Mutating a nanobody against UPF0102 protein FN1370

The target is the bacterial UPF0102 protein FN1370: MNTREIGNEYEDKSVEILVKEDYKILERNYQNKFGEIDIIAEKNKEIIFIEVKYRKTNKFGYGYEAVDRRKIMKILKLANYYIQSKKYQDYKIRFDCMSYLGDELDWIKNIVWGDEVGF

The starting nanobody, numbered sequentially along its chain, is: EVQLVESGGGVVQPGGSLRLSCAASGFTYEDSINYWYRQAAGIERELIAAIFIDGDEDYVDSVKGRFTISRDNSENTMYLQMNSLRAEDTGLYYCATLPLVDSPFGKWYWGQGTLVTVSS

In silico complex, binder last:
Amino acid sequence: MNTREIGNEYEDKSVEILVKEDYKILERNYQNKFGEIDIIAEKNKEIIFIEVKYRKTNKFGYGYEAVDRRKIMKILKLANYYIQSKKYQDYKIRFDCMSYLGDELDWIKNIVWGDEVGF
Amino acid sequence: EVQLVESGGGVVQPGGSLRLSCAASGFTYEDSINYWYRQAAGIERELIAAIFIDGDEDYVDSVKGRFTISRDNSENTMYLQMNSLRAEDTGLYYCATLPLVDSPFGKWYWGQGTLVTVSS
Repeated sequence: MNTREIGNEYEDKSVEILVKEDYKILERNYQNKFGEIDIIAEKNKEIIFIEVKYRKTNKFGYGYEAVDRRKIMKILKLANYYIQSKKYQDYKIRFDCMSYLGDELDWIKNIVWGDEVGF
Repeated sequence: EVQLVESGGGVVQPGGSLRLSCAASGFTYEDSINYWYRQAAGIERELIAAIFIDGDEDYVDSVKGRFTISRDNSENTMYLQMNSLRAEDTGLYYCATLPLVDSPFGKWYWGQGTLVTVSS
């Protein structure tokens, strides 16, 4: 399988997990002028913006990578546009990474809050 | 607790200028995304400007070149400089914020609004 087909499989797995956790899938592969995000989901007036990552092995690092600050800023701007266009300003917001190392999922919650966001 | 207090609204003639302020307490503006909205009578609130953590600014087309969002982190205050005002700019102006620190799930906070009337 090529890289695109592998990414699609992990995105599908992530959607299945989210649905089993009672999330409503709002968007997949959402793009706008600020960037792209793999999954947008909602539960109990909380919207999560999810990036799906895949690595075959941890030979060159961990299954989760350090979040690039420039990418965080682009994701924040994408989320802002989405929230405004859909009028979700009264919803709680969260940013997650669903990181796969082979078949092992590490669901990293709140990747934007804390030390990675501060300047 | 988070509070946002707008000020600086008033009556101005077309072509005039106003500067709105939004003083914040309970969080720091430099750790949040900050917004100005406006609401004309009988219409939903509309976003007009945003300033991001990195200082990048975004505007709707109707105010580009006339309005400038800014913040003073030392005073924990956000501003909207409004120039070349038009009758269509009349409305209730709200500041809003999405703090990104000290909250596990990000929550929107809103001010009470300050009225801007543009009339001849």

Nothing here is measured in a lab: every structure and every outcome is a computed prediction.

1. Would F52→Y + G106→A disrupt the starting nanobody's binding to the target? Prediction: no, it enhances binding. In CDR2, Y52 keeps the ring against target K77 and N80 and adds a hydrogen bond to N80. In CDR3, A106 preserves a backbone hydrogen bond with target I93, while binder W108 loses its bond to the backbone of target Q89. Either mutation could supply the gain, and this candidate becomes the baseline.

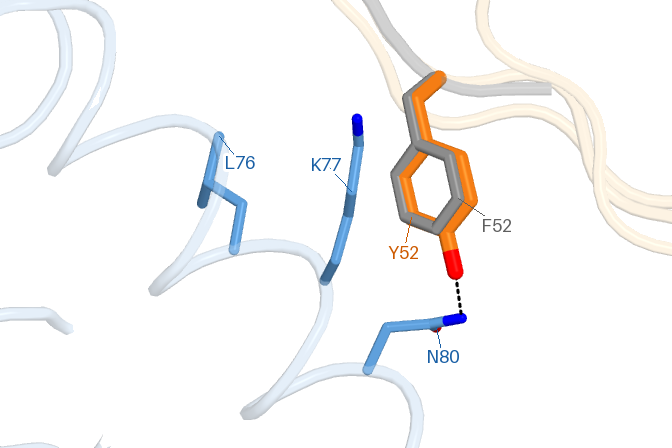
F52→Y beside target L76, K77 and N80, with the old side chain gray, the new one orange and target residues blue. In every panel, a dashed line is a polar contact in that particular model; the text counts only contacts that most of the models share.

2. How does Y52→F + W108→F affect complex formation? Prediction: it is favoured. Restoring F52 gives up the hydrogen bond to target N80, which therefore seems dispensable. In CDR3, the smaller F108 still meets target I83 and Q89 but no longer reaches I93. These lost contacts do not explain the gain. Both mutations enter the baseline, which retains A106.

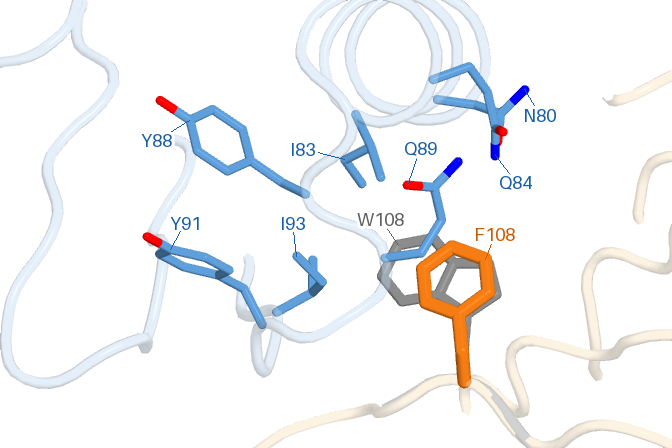
W108→F among target I83, Q84, Q89 and I93.

3. Does F105→Y + F108→A compromise recognition of the target? Prediction: yes, severely. In the baseline's CDR3, F105 lies against target E46, I48, K92, I93 and R94, and F108 against target I83 and Q89. The candidate cannot be placed reliably, so its contacts are unknown. Removing one ring while making the other more polar may undermine the loop's hold.

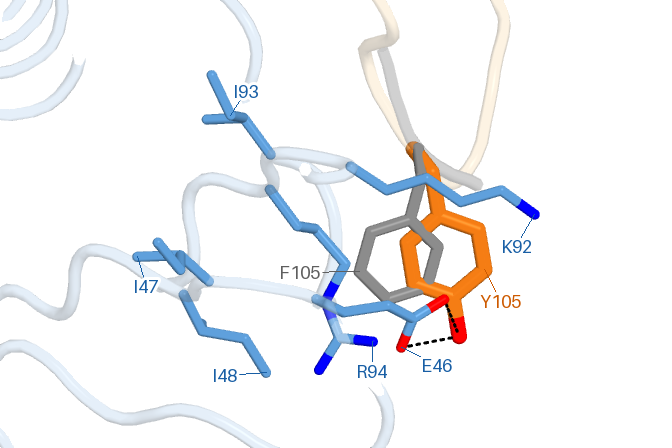
F105→Y with target E46, I48 and K92 to R94.

4. Relative to the baseline, is F105→Y + F108→Y a tighter or a looser binder? Prediction: looser. Y108 stays against target I83 and Q89 and adds a hydrogen bond to Q84, but Y105 retains only target K92. The loss is milder than with A108 in the previous candidate, suggesting that a ring at 108 matters.

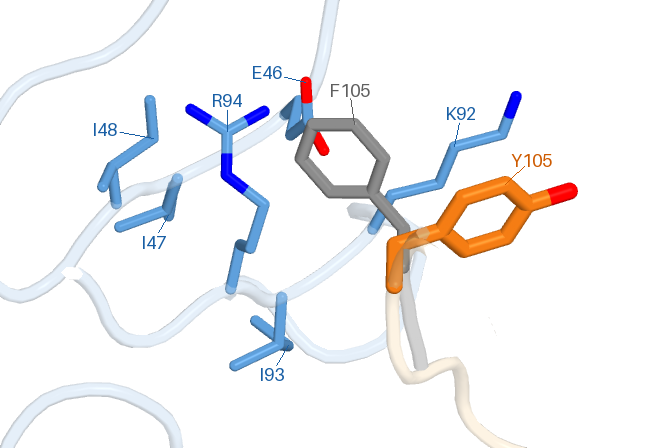
F105→Y near target E46, I48, K92 and R94.

5. What is the net effect of D31→L + F105→Y on binding? Prediction: essentially none. In CDR1, L31 loses the aspartate's contact with target W113, which binder L100 now touches. Y105 again keeps only target K92, so thinner contact here does not always bring a net penalty. The baseline stands.

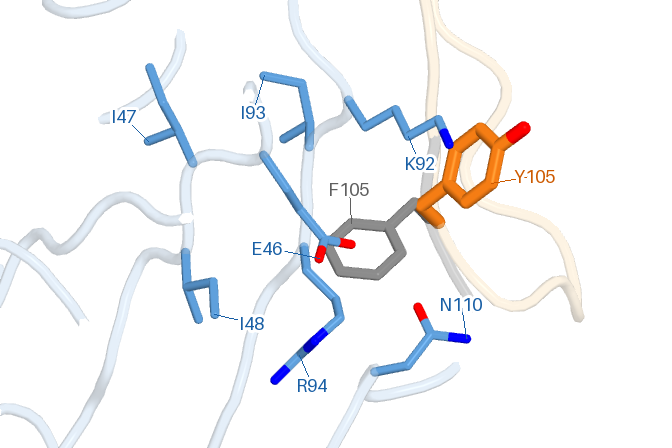
F105→Y alongside target E46, K92, R94 and N110.

6. Does the nanobody bind better with F52→D + F105→D? Prediction: no, far worse. D52 leaves target K77 and N80 for M73, and D105 only grazes target K92. The binder shifts, breaking the hydrogen bonds from its Y35 to target N80 and from its Y37 to target Q84 and Q89. Small charged groups apparently cannot replace both rings, even beside lysines.

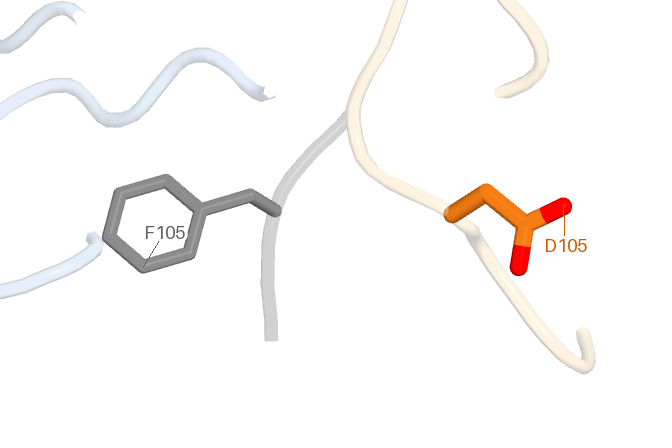
F105→D, with the old binder laid onto the new pose and no target residue close enough to draw.

7. Would F52→L + D56→N disrupt binding? Prediction: yes, greatly. F52 and D56 both rest against target K77, with D56 forming a salt bridge. In the candidate's shifted pose, L52 merely brushes target M73, neutral N56 has no lasting contact, and binder D54 also loses its salt bridge to K77. This lysine seems to suit a ring along its chain and acids at its tip.

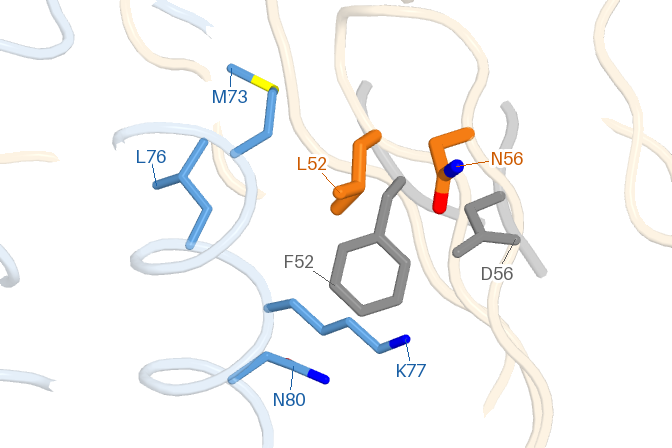
F52→L + D56→N beside target M73, L76, K77 and N80.

8. What does I53→P + L100→V do to complex formation? Prediction: it favours it. In CDR2, I53 touches only target F119, whereas P53 also reaches M73 and L76. In CDR3, V100 trades target L76 and V112 for W113, which also gains a backbone hydrogen bond with binder D31 and contact with binder A106. Compact side chains may seat this hydrophobic patch better, though their separate effects are unknown. Both join the baseline.

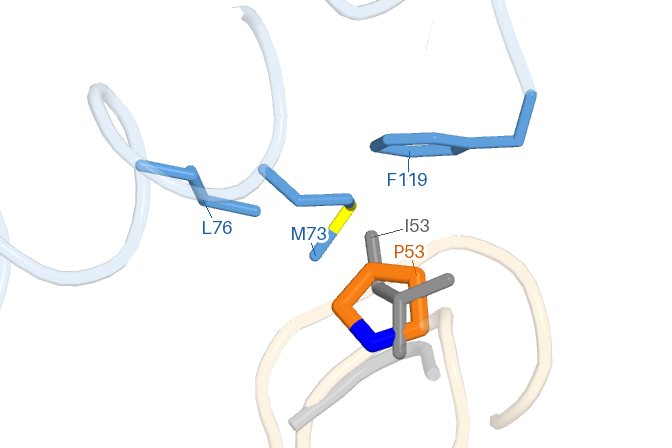
I53→P with target M73, L76 and F119.

9. Does P104→Q + F108→A compromise recognition? Prediction: yes, severely. In CDR3, P104 only skims target I93, R94 and N110, and Q104 makes no stable contact. A108 loses target I83 and scarcely reaches Q89, which also slips from binder framework residues Y37 and W110. The missing ring is a plausible cause, although losing proline's rigidity may contribute.

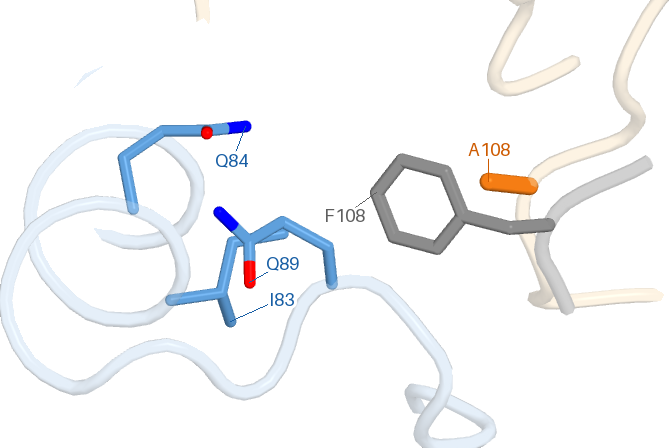
F108→A near target I83, Q84 and Q89.

10. Is P53→W + F108→N a tighter or a looser binder than the baseline? Prediction: far looser. No dependable arrangement of the complex emerges. Tryptophan may crowd the space that P53 occupies by target M73, L76 and F119, while polar asparagine probably replaces the ring poorly at target I83 and Q89.

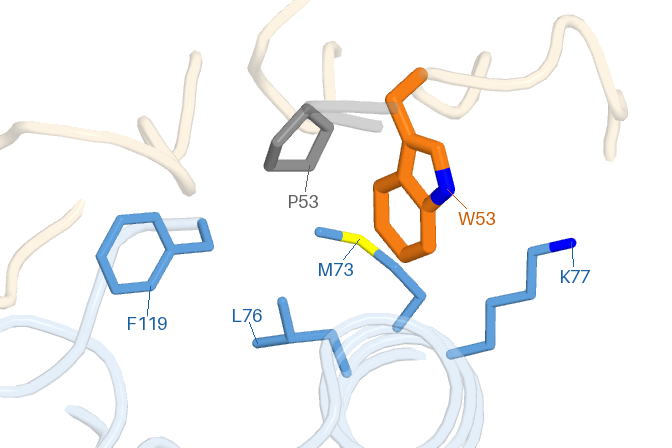
P53→W among target M73, L76, K77 and F119.

11. What is the net effect of F52→R + A106→L? Prediction: a large loss in binding. With no trustworthy model of this complex, only the old contacts offer clues. Arginine would bring positive charge beside target K77, and leucine might strain the spot where A106 bonds to the backbone of target I93 and touches W113.

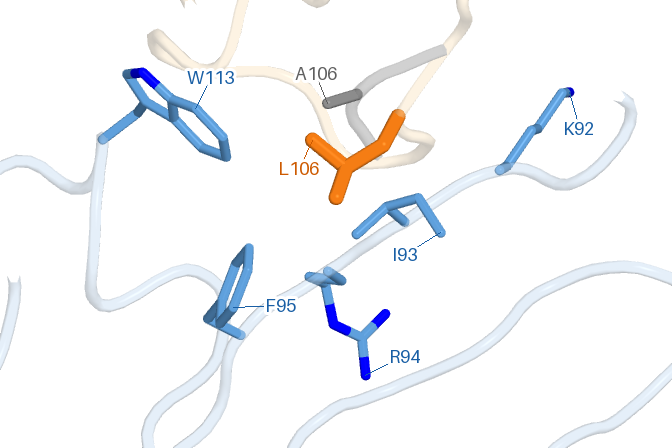
A106→L, with the candidate laid onto the earlier design's pose, beside target I93, F95 and W113.

12. Does the nanobody bind better with E57→T + F105→Y? Prediction: no, worse. CDR2 position 57 has no steady contact before or after. Y105 loses the phenylalanine's hold on target E46, K92, I93 and R94, and binder D31, V100 and A106 let go of target W113. The added hydroxyl may fit poorly, though an indirect effect of T57 remains possible.

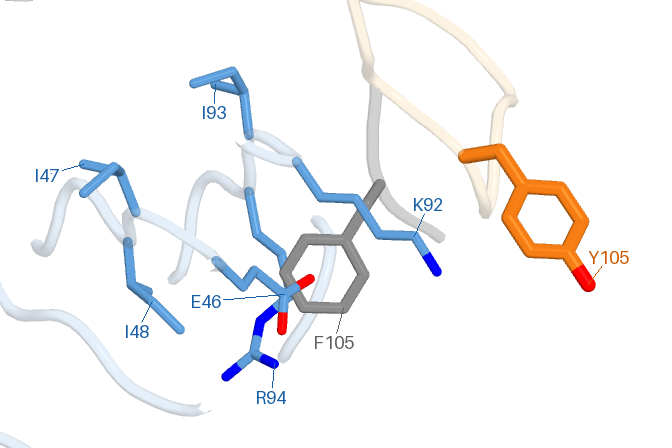
F105→Y with target E46, K92, I93 and R94.

13. Would V100→F + P104→D disrupt binding? Prediction: no, binding looks undisturbed. F100 exchanges target W113 for L76, F95 and V112, while D104 stays at the fringe, near target R94 and N110. Binder D31 and A106 also lose target W113, so gains and losses may cancel. The baseline is unchanged.

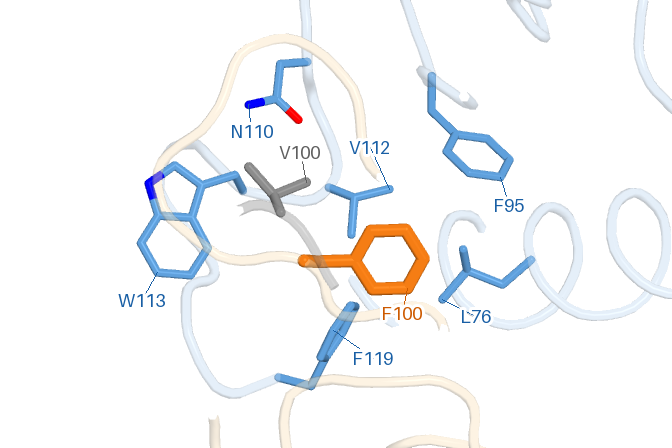
V100→F among target L76, F95, V112 and W113.

14. How does complex formation respond to P53→F + K107→E? Prediction: it is disfavoured. F53 keeps proline's partners and adds target V112 and W113, while binder I33 loses target N80. In CDR3, E107 touches target K92 just as K107 does, gaining no salt bridge. The contacts do not readily explain the loss; proline's backbone constraint may matter.

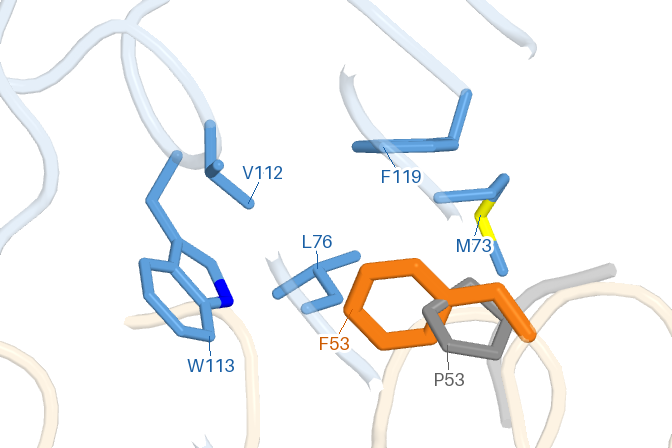
P53→F beside target M73, L76, V112, W113 and F119.

15. Does D31→V + A106→Y compromise recognition? Prediction: yes, it does. V31 touches target W113 but lacks the backbone hydrogen bond to it. Y106 keeps its bond with target I93 and lies against L76, I93 and F95 instead of W113. The extra hydrophobic contact apparently fails to repay what the pair disturbs.

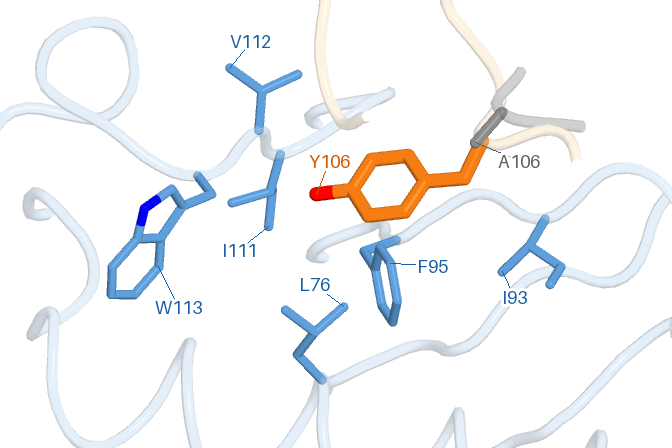
A106→Y near target L76, I93, F95 and W113.

16. Is G55→D + F105→Y tighter or looser than the baseline? Prediction: looser. Neither glycine nor aspartate at CDR2 position 55 holds the target steadily. Y105 comes away from target E46 and K92 to R94, and binder D31 and A106 lose target W113. Tyrosine again looks a poorer fit, but replacing glycine could also strain CDR2.

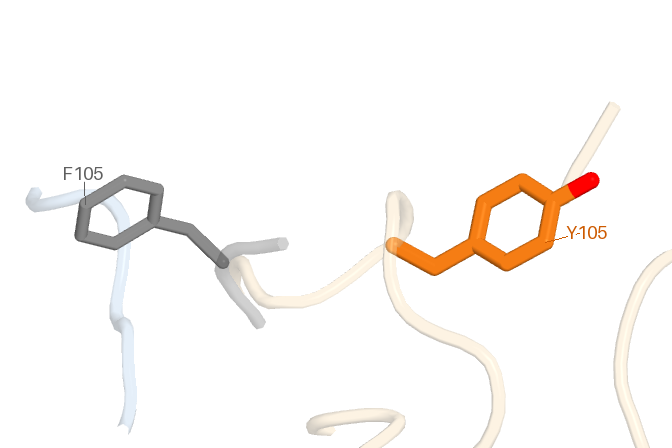
F105→Y, with the old binder overlaid on the new pose and no target residue near enough to show.

The best design is candidate 8, which carries I53→P + L100→V + G106→A + W108→F and is predicted to bind far better than the start: EVQLVESGGGVVQPGGSLRLSCAASGFTYEDSINYWYRQAAGIERELIAAIFPDGDEDYVDSVKGRFTISRDNSENTMYLQMNSLRAEDTGLYYCATLPVVDSPFAKFYWGQGTLVTVSS

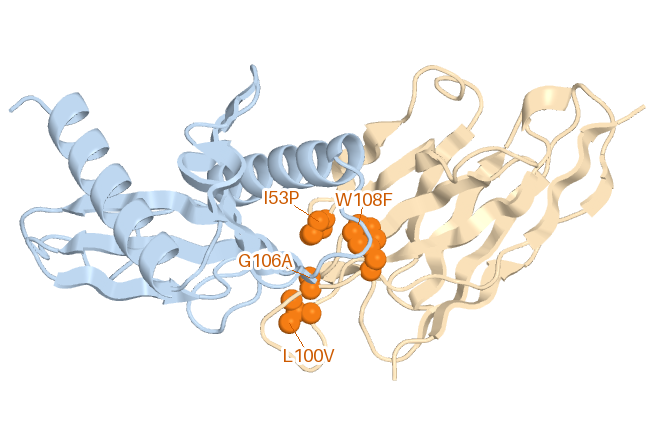
The whole final complex, with the target pale blue, the binder pale orange and side chains that differ from the start as orange spheres.

What does this target want from a binder? Because mutations come in pairs, preferences at single positions are inferences. In CDR2, the predictions favour an aromatic ring at 52 against target K77 and N80, acids at 54 and 56 for K77, and proline at 53 by target M73, L76 and F119. Binder Y35 and Y37 supply hydrogen bonds to target N80, Q84 and Q89, and binder E44 pairs with target K87.

In CDR3, they favour phenylalanine at 105 across the target strands bearing E46 and K92 to R94, alanine at 106 with its backbone bonded to target I93, and phenylalanine at 108 against target I83 and Q89. Binder position 100 accepts hydrophobic side chains of different sizes.

The predictions argue against removing the rings at binder 52, 105 or 108, neutralising D56, or placing bulky residues at 53 or 106, and tyrosine at 105 never appears in an improved candidate. Extra contacts alone are no assurance of better predicted binding.